The target was a universal stress protein from Haloferacales.

Target sequence: MSYSILIPVDWSPKSRAAIDHVGAHFPDAAITLLYVINPQIEYSRSLSYPGYTTDAEFKSEADKAERVLEMAFERATDAGFTAIAETVKGLPSKEIVQFAENNDIDHIVMGSHGREGLSRFLLGSTAEEVLRRSPAPVTVVR

Starting minibinder sequence: MLRVDARDRNGQRYRVEADIIERGDLLYVVVILRPVDDDGEPDEDNETLIFFPYTPDDFERSADEVIAEKLREALSNRGLEPV

Structure prediction before any mutation:
Amino acid sequence: MSYSILIPVDWSPKSRAAIDHVGAHFPDAAITLLYVINPQIEYSRSLSYPGYTTDAEFKSEADKAERVLEMAFERATDAGFTAIAETVKGLPSKEIVQFAENNDIDHIVMGSHGREGLSRFLLGSTAEEVLRRSPAPVTVVR
Amino acid sequence: MLRVDARDRNGQRYRVEADIIERGDLLYVVVILRPVDDDGEPDEDNETLIFFPYTPDDFERSADEVIAEKLREALSNRGLEPV
Repeated sequence: MSYSILIPVDWSPKSRAAIDHVGAHFPDAAITLLYVINPQIEYSRSLSYPGYTTDAEFKSEADKAERVLEMAFERATDAGFTAIAETVKGLPSKEIVQFAENNDIDHIVMGSHGREGLSRFLLGSTAEEVLRRSPAPVTVVR
Repeated sequence: MLRVDARDRNGQRYRVEADIIERGDLLYVVVILRPVDDDGEPDEDNETLIFFPYTPDDFERSADEVIAEKLREALSNRGLEPV
């Protein structure tokens, strides 16, 4: 029975801190890297042109997911572990929690996008919502 | 609040603190790990926060017992030993 860890990743440097933490402290865990494609991103504002399509947004989101996961795999290799990569579509916080529940994830490890502000507990909206809904422990790496 | 010092197998020291916090309508035990520098000062800029959601069973034990359990779990999962 291996301890299973979910690492949600994005295009920010904070994903690297989470990966490094897992490599340093959980060498035998079963690790999943998860990228959530968020369709709510408003790339289609340029659709004011008649007849213009939004294919660029779809292709850009898929290309972005591939590049993020490539970077995450490189970092995981540098940190000394391998992982499974997964992509889902939807609202990030909801998809992260749902994935964790559906796959019996034991622990979620996330990066924090900032310590600017008034409190060490300022986590960012995605991490905050994951924390509120997750039945499993959540580690936030700064 | 519970506070201990811990060490990994490479000798890196950590200041570890744990307490119960309320966040919105939910309770958590939070364990905070801060690496300690050569001067013995905890690094406030490189902390790790581990949130354990409070469960119904946790309400049947003393707060101190729950905090100590989660602190030990956070250390054990990470190969950290109290000093």

None of these binders was made or tested, so all structures and effects on binding are predictions.

## Mutant 1: E47G and R78L

Binder loop residue E47 lay against target R120 and formed a backbone hydrogen bond with R142. Binder R78, in helix 2, hydrogen-bonded to target H21, H25 and T139 and touched F26. Replacing both was predicted to be severely deleterious, and the starting design was kept. No reliable binding mode emerged. Leucine lacks arginine's hydrogen-bonding groups and glycine can loosen a loop, but their effects could not be separated.

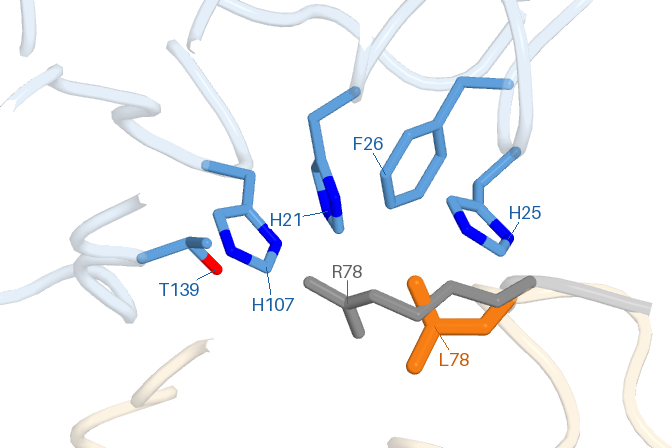
R78L near target H21, H25, F26 and T139, with the old side chain gray, the new one orange and target residues blue. These views use one predicted model apiece and draw its polar contacts as dashes; a bond that most other predictions lack is treated as absent in the text.

## Mutant 2: F51V

In binder strand 4, F51 sat against target F121, L123, L131 and V140, and its backbone hydrogen-bonded to V138. The mutant ranked worse than the starting design and was dropped. It could not be placed confidently on the target, perhaps because valine was too short for this hydrophobic patch.

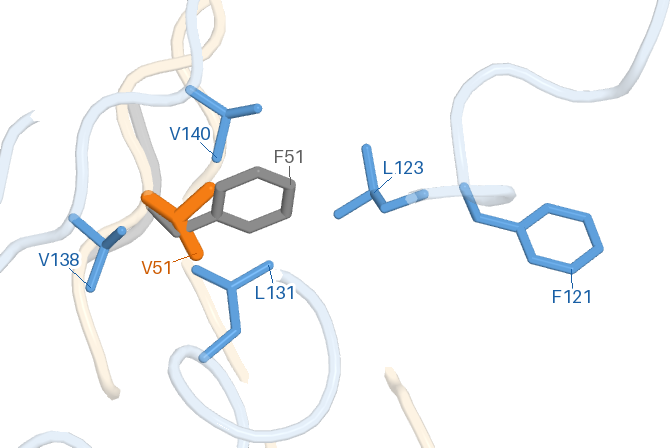
F51V beside target F121, L123, L131 and V140.

## Mutant 3: I21L and N77R

Binder I21, in strand 2, only grazed target F121, while N77, in helix 2, hydrogen-bonded to target Y3 and touched F26. The calculation favored the pair, which became the best design so far. The new leucine packed against F121, and the arginine lay along Y3. Better packing at either site could have been responsible.

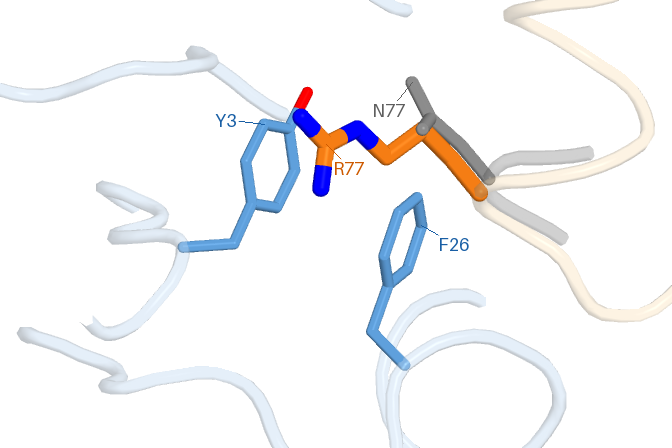
N77R beside target Y3 and F26.

## Mutant 4: R78Q

Binder R78 linked helix 2 to target H21, H25, F26 and T139. Glutamine here was expected to reduce affinity sharply and was not kept. It retained most of these contacts but lost the hydrogen bond to target T139, suggesting that arginine's reach and guanidinium group mattered.

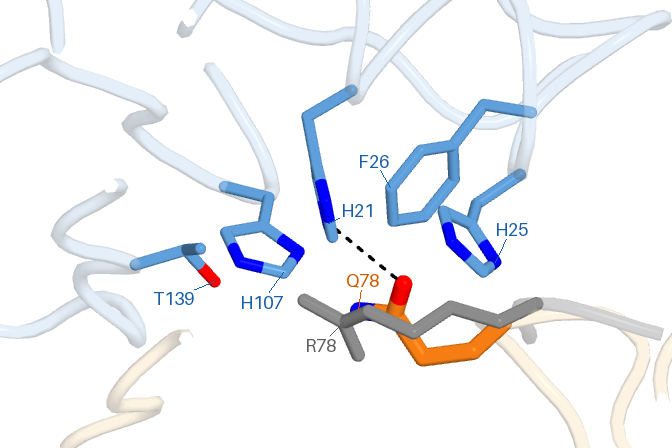
R78Q among target H21, H25, F26 and T139.

## Mutant 5: F51M

This substitution replaced the binder ring lying against target F121, L123, L131 and V140. It ranked far below the best design so far, and no dependable complex was modelled. Methionine is hydrophobic, but its flexible chain probably could not stand in for a flat, rigid ring.

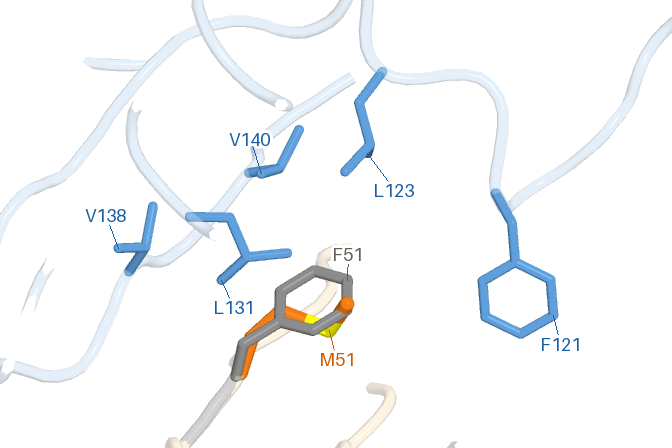
F51M facing target F121, L123, L131 and V140.

## Mutant 6: P53F

Binder P53, in strand 4, rested on target loop residues P135 and A136. The calculation strongly disfavored phenylalanine, so proline stayed. The new ring found no lasting contact, and binder F51 lost its packing with target F121. Compact, rigid proline may have both fitted the loop and held the strand in position.

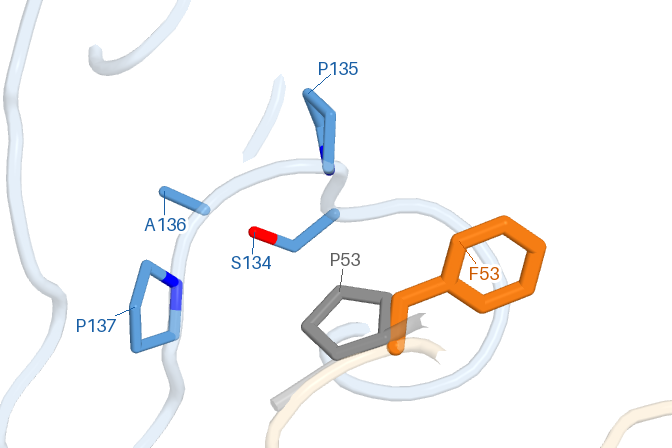
P53F near target P135 and A136.

## Mutant 7: L49R

Binder L49, in strand 4, touched target R120 and F121 and shared a backbone hydrogen bond with V140. Arginine was predicted to be damaging and was discarded. It kept F121 and V140 but lost R120, and binder L21 and R23 also lost interactions with target F121. A long, positively charged side chain probably fitted poorly beside the target's arginine.

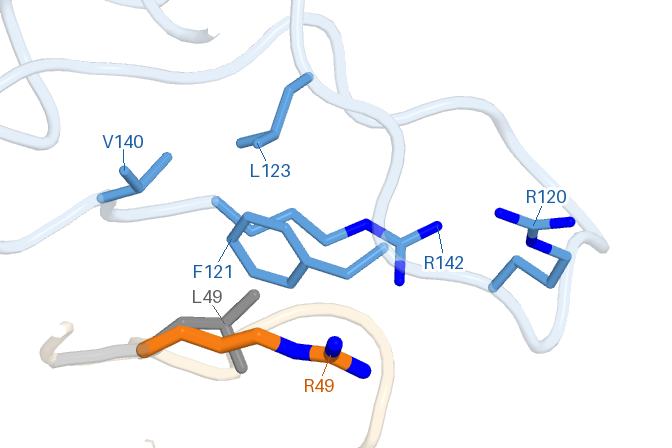
L49R among target R120, F121, V140 and R142.

## Mutant 8: L21F and P53Q

Binder L21 contacted target F121, and P53 contacted target P135 and A136. Together, the substitutions ranked worse than the best design so far. The phenylalanine still met F121, whereas the glutamine merely brushed target L131, R132 and S134. Losing proline's fit was a plausible cause, although L21F may have contributed.

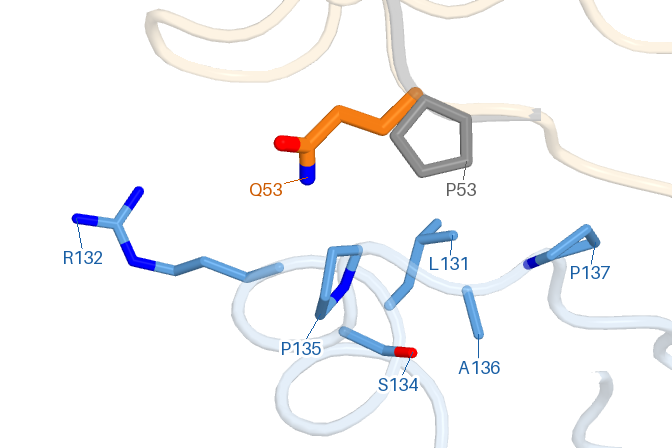
P53Q near target L131, R132, S134, P135 and A136.

## Mutant 9: F51Y

Tyrosine added a hydroxyl to the binder ring that faced target F121, L123, L131 and V140. This was predicted to be highly deleterious, and phenylalanine was retained. The tyrosine touched L131 and V140 but lost F121 and L123. The patch apparently had little room for a polar tip, even on an aromatic ring.

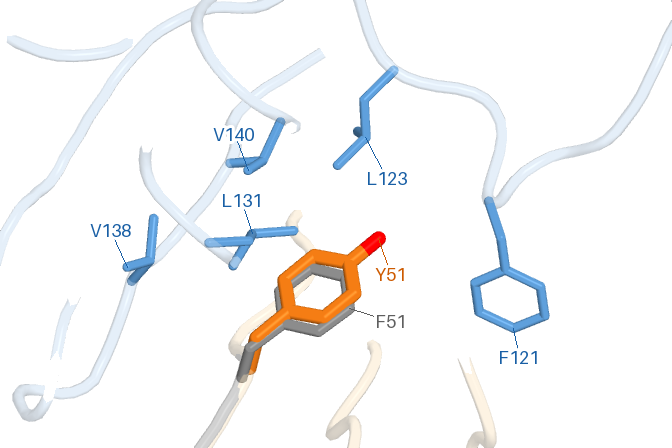
F51Y beside target F121, L123, L131 and V140.

## Mutant 10: F51V

Valine again replaced binder F51 at the patch around target F121, now in the design carrying L21 and R77. The mutant ranked far worse and was set aside. Valine kept the backbone bond to target V138 but packed only against L131, suggesting that strand pairing could not compensate for the missing ring.

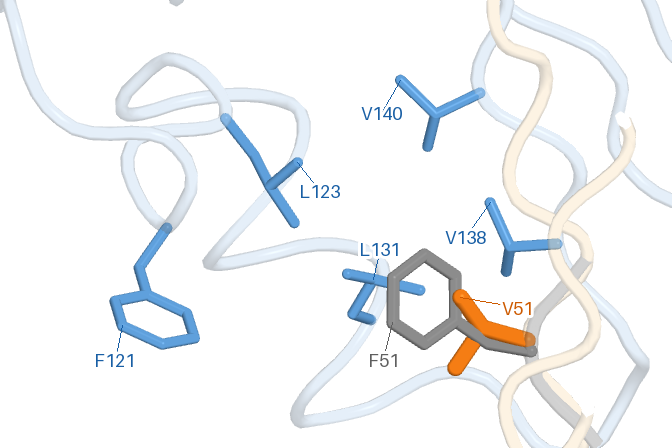
F51V near target F121, L123, L131 and V138.

## Mutant 11: L21Y

Binder L21 lay against the ring of target F121. The calculation disfavored tyrosine here, leaving leucine in place. Tyrosine still touched F121, while binder E47 lost packing with target R120 and gained a salt bridge to R142. These contacts did not clearly explain the decline.

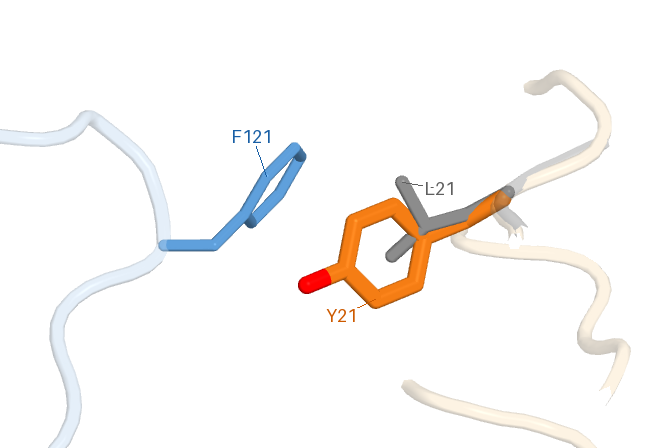
L21Y next to target F121.

## Mutant 12: I50T

In binder strand 4, I50 leaned on target T139. Threonine was expected to enhance affinity, and this mutant became the best design so far. The new residue hydrogen-bonded to T139, and binder T48 gained contact with target V141, although binder F51 lost target V140. Threonine probably preserved the branched shape that suits a strand while offering a polar partner to the target's hydroxyl.

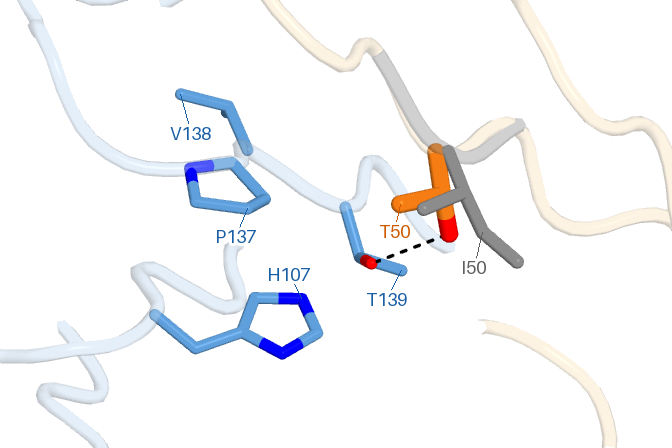
I50T beside target H107, P137, V138 and T139.

## Mutant 13: F51V

With T50 next to it, binder F51 contacted target F121, L123 and L131. Valine ranked worse in this setting too and was not adopted. It again kept only L131 and the backbone bond to V138, and binder E47 and L49 lost hold of target R120. The ring thus seemed to support neighboring contacts as well as its own.

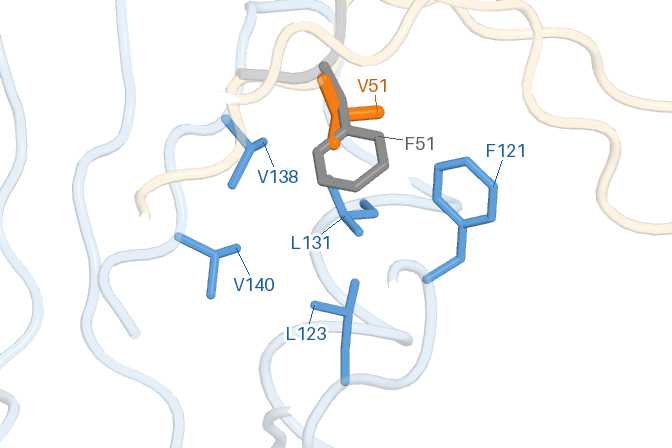
F51V facing target F121, L123 and L131.

## Mutant 14: L49F

Binder L49 packed against target R120 and F121 while pairing with the V140 backbone. Phenylalanine was predicted to be deleterious, so leucine remained. The ring kept these contacts and reached target R142, but binder I32 and E47 lost packing with R120, and E47 lost its backbone bond to R142. As with arginine, a larger side chain may have displaced its neighbors.

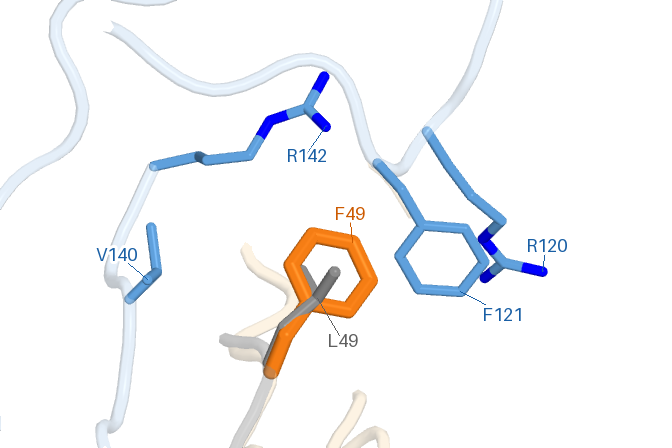
L49F among target R120, F121, V140 and R142.

## Mutant 15: Y28A

Binder Y28, in strand 3, lay against target L131 and hydrogen-bonded to its backbone. Alanine was predicted to be tolerated, ranking about level with the best design so far, which was retained. It made no persistent target contact. New interactions, including a salt bridge from binder E17 to target R120, may have offset the losses.

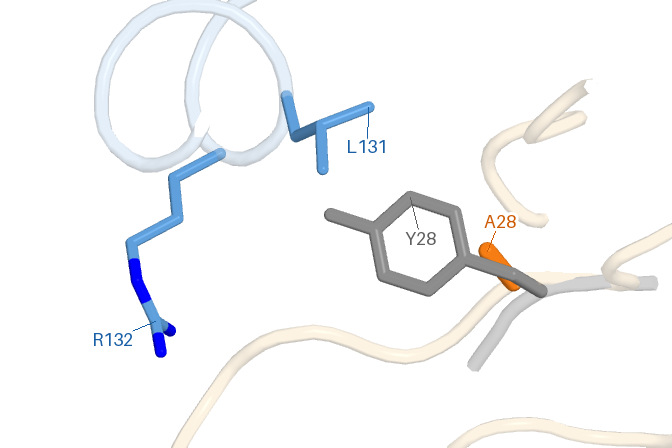
Y28A near target L131 and R132.

## Mutant 16: R23K and Y28E

Binder R23, in strand 2, formed a salt bridge with target E128 and a hydrogen bond to the F121 backbone, while Y28 engaged target L131. The calculation strongly disfavored the pair, and neither was kept. Lysine held no stable contact, and glutamate scarcely reached L131. Since Y28A was tolerated, the likelier causes were losing arginine, placing a negative charge beside the target's leucine, or both.

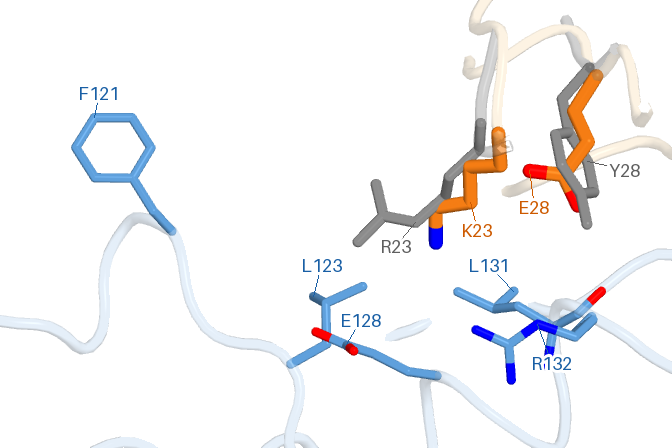
R23K and Y28E near target F121, E128 and L131.

## Mutant 17: T50Y and R77I

Binder T50 hydrogen-bonded to target T139, and R77 lay along target Y3. The double mutant ranked far worse and was dropped. Its position on the target was uncertain. Tyrosine may have crowded the paired strands, or isoleucine may have fallen short of Y3, but neither was tried alone.

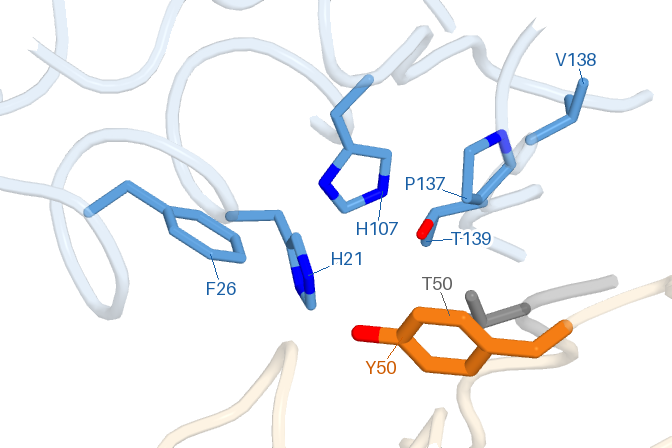
T50Y near target H21, F26, H107 and T139.

## Mutant 18: R77N

Binder R77, resting on target Y3, was returned to the original asparagine. The reversion was expected to reduce affinity, so arginine stayed. Asparagine touched and hydrogen-bonded to Y3, but binder E47 lost its backbone bond to target R142. The local contacts offered no clear explanation, though the result suggested that N77R had contributed to the gain in mutant 3.

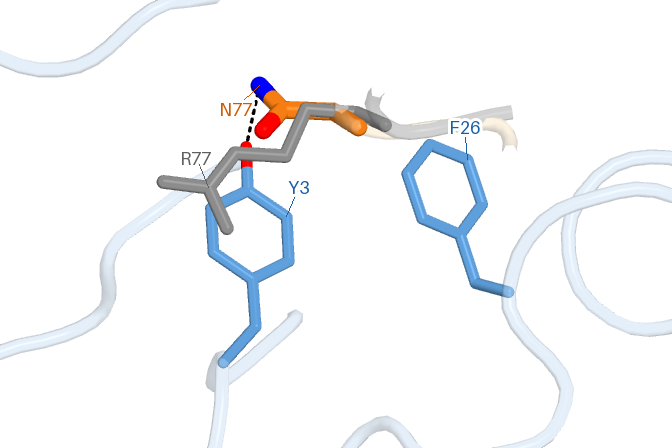
R77N beside target Y3 and F26.

## Mutant 19: R34H

Binder R34, in strand 3, placed a positive charge near target R120. Histidine was predicted to be beneficial and was carried forward. It made only glancing contact with R120, while binder E47 gained a salt bridge to target R115. Being shorter and mostly uncharged, histidine probably relieved repulsion from this arginine-rich region.

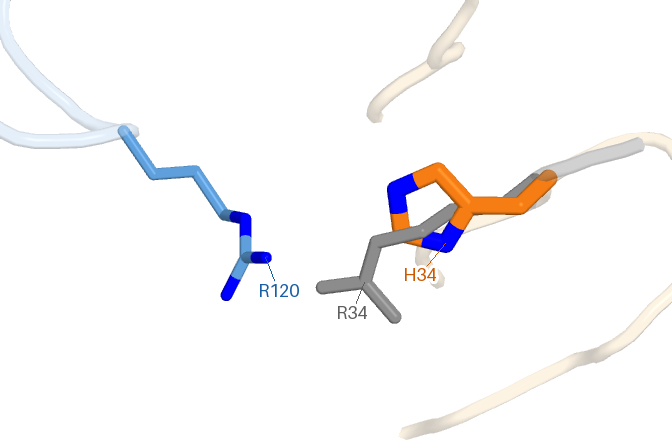
R34H next to target R120.

## What the predictions favor

The best design overall carried I21L, N77R, I50T and R34H. It ranked far better than the start, and its interface was predicted with confidence.

Final sequence: MLRVDARDRNGQRYRVEADILERGDLLYVVVILHPVDDDGEPDEDNETLTFFPYTPDDFERSADEVIAEKLREALSRRGLEPV

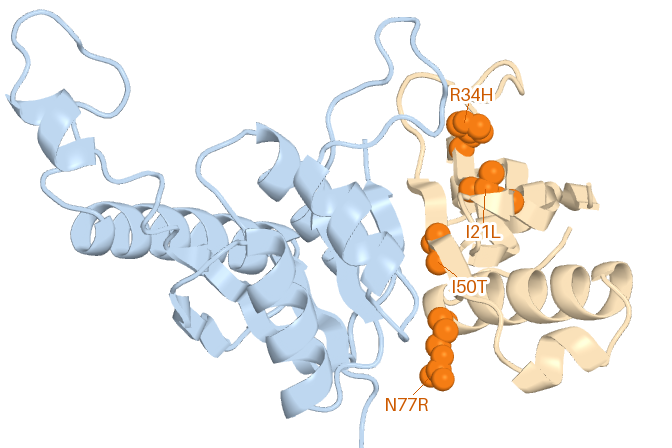
The final complex, with the target pale blue, the binder pale orange and side chains that differ from the start as orange spheres.

The predictions favored a binder strand paired with the target backbone at V138 and V140. Along it, binder position 51 needed phenylalanine against target F121, L123 and L131, and smaller, flexible or hydroxyl-bearing replacements all ranked worse. Leucine suited positions 21 and 49 beside target F121, threonine suited position 50 opposite target T139, and proline suited position 53 against target P135 and A136. Larger side chains at 21, 49 and 53 were disfavored, whereas binder Y28 appeared dispensable.

Around this core, the calculation preferred arginine at binder 78, reaching target H21 and T139, and at 77, against target Y3. Binder R23, paired with target E128, also looked worth keeping, although it was never changed alone. Finally, target R115, R120 and R142 formed salt bridges with binder E47 in the final model, and the predictions favored keeping positive charge away from them at binder positions 34 and 49.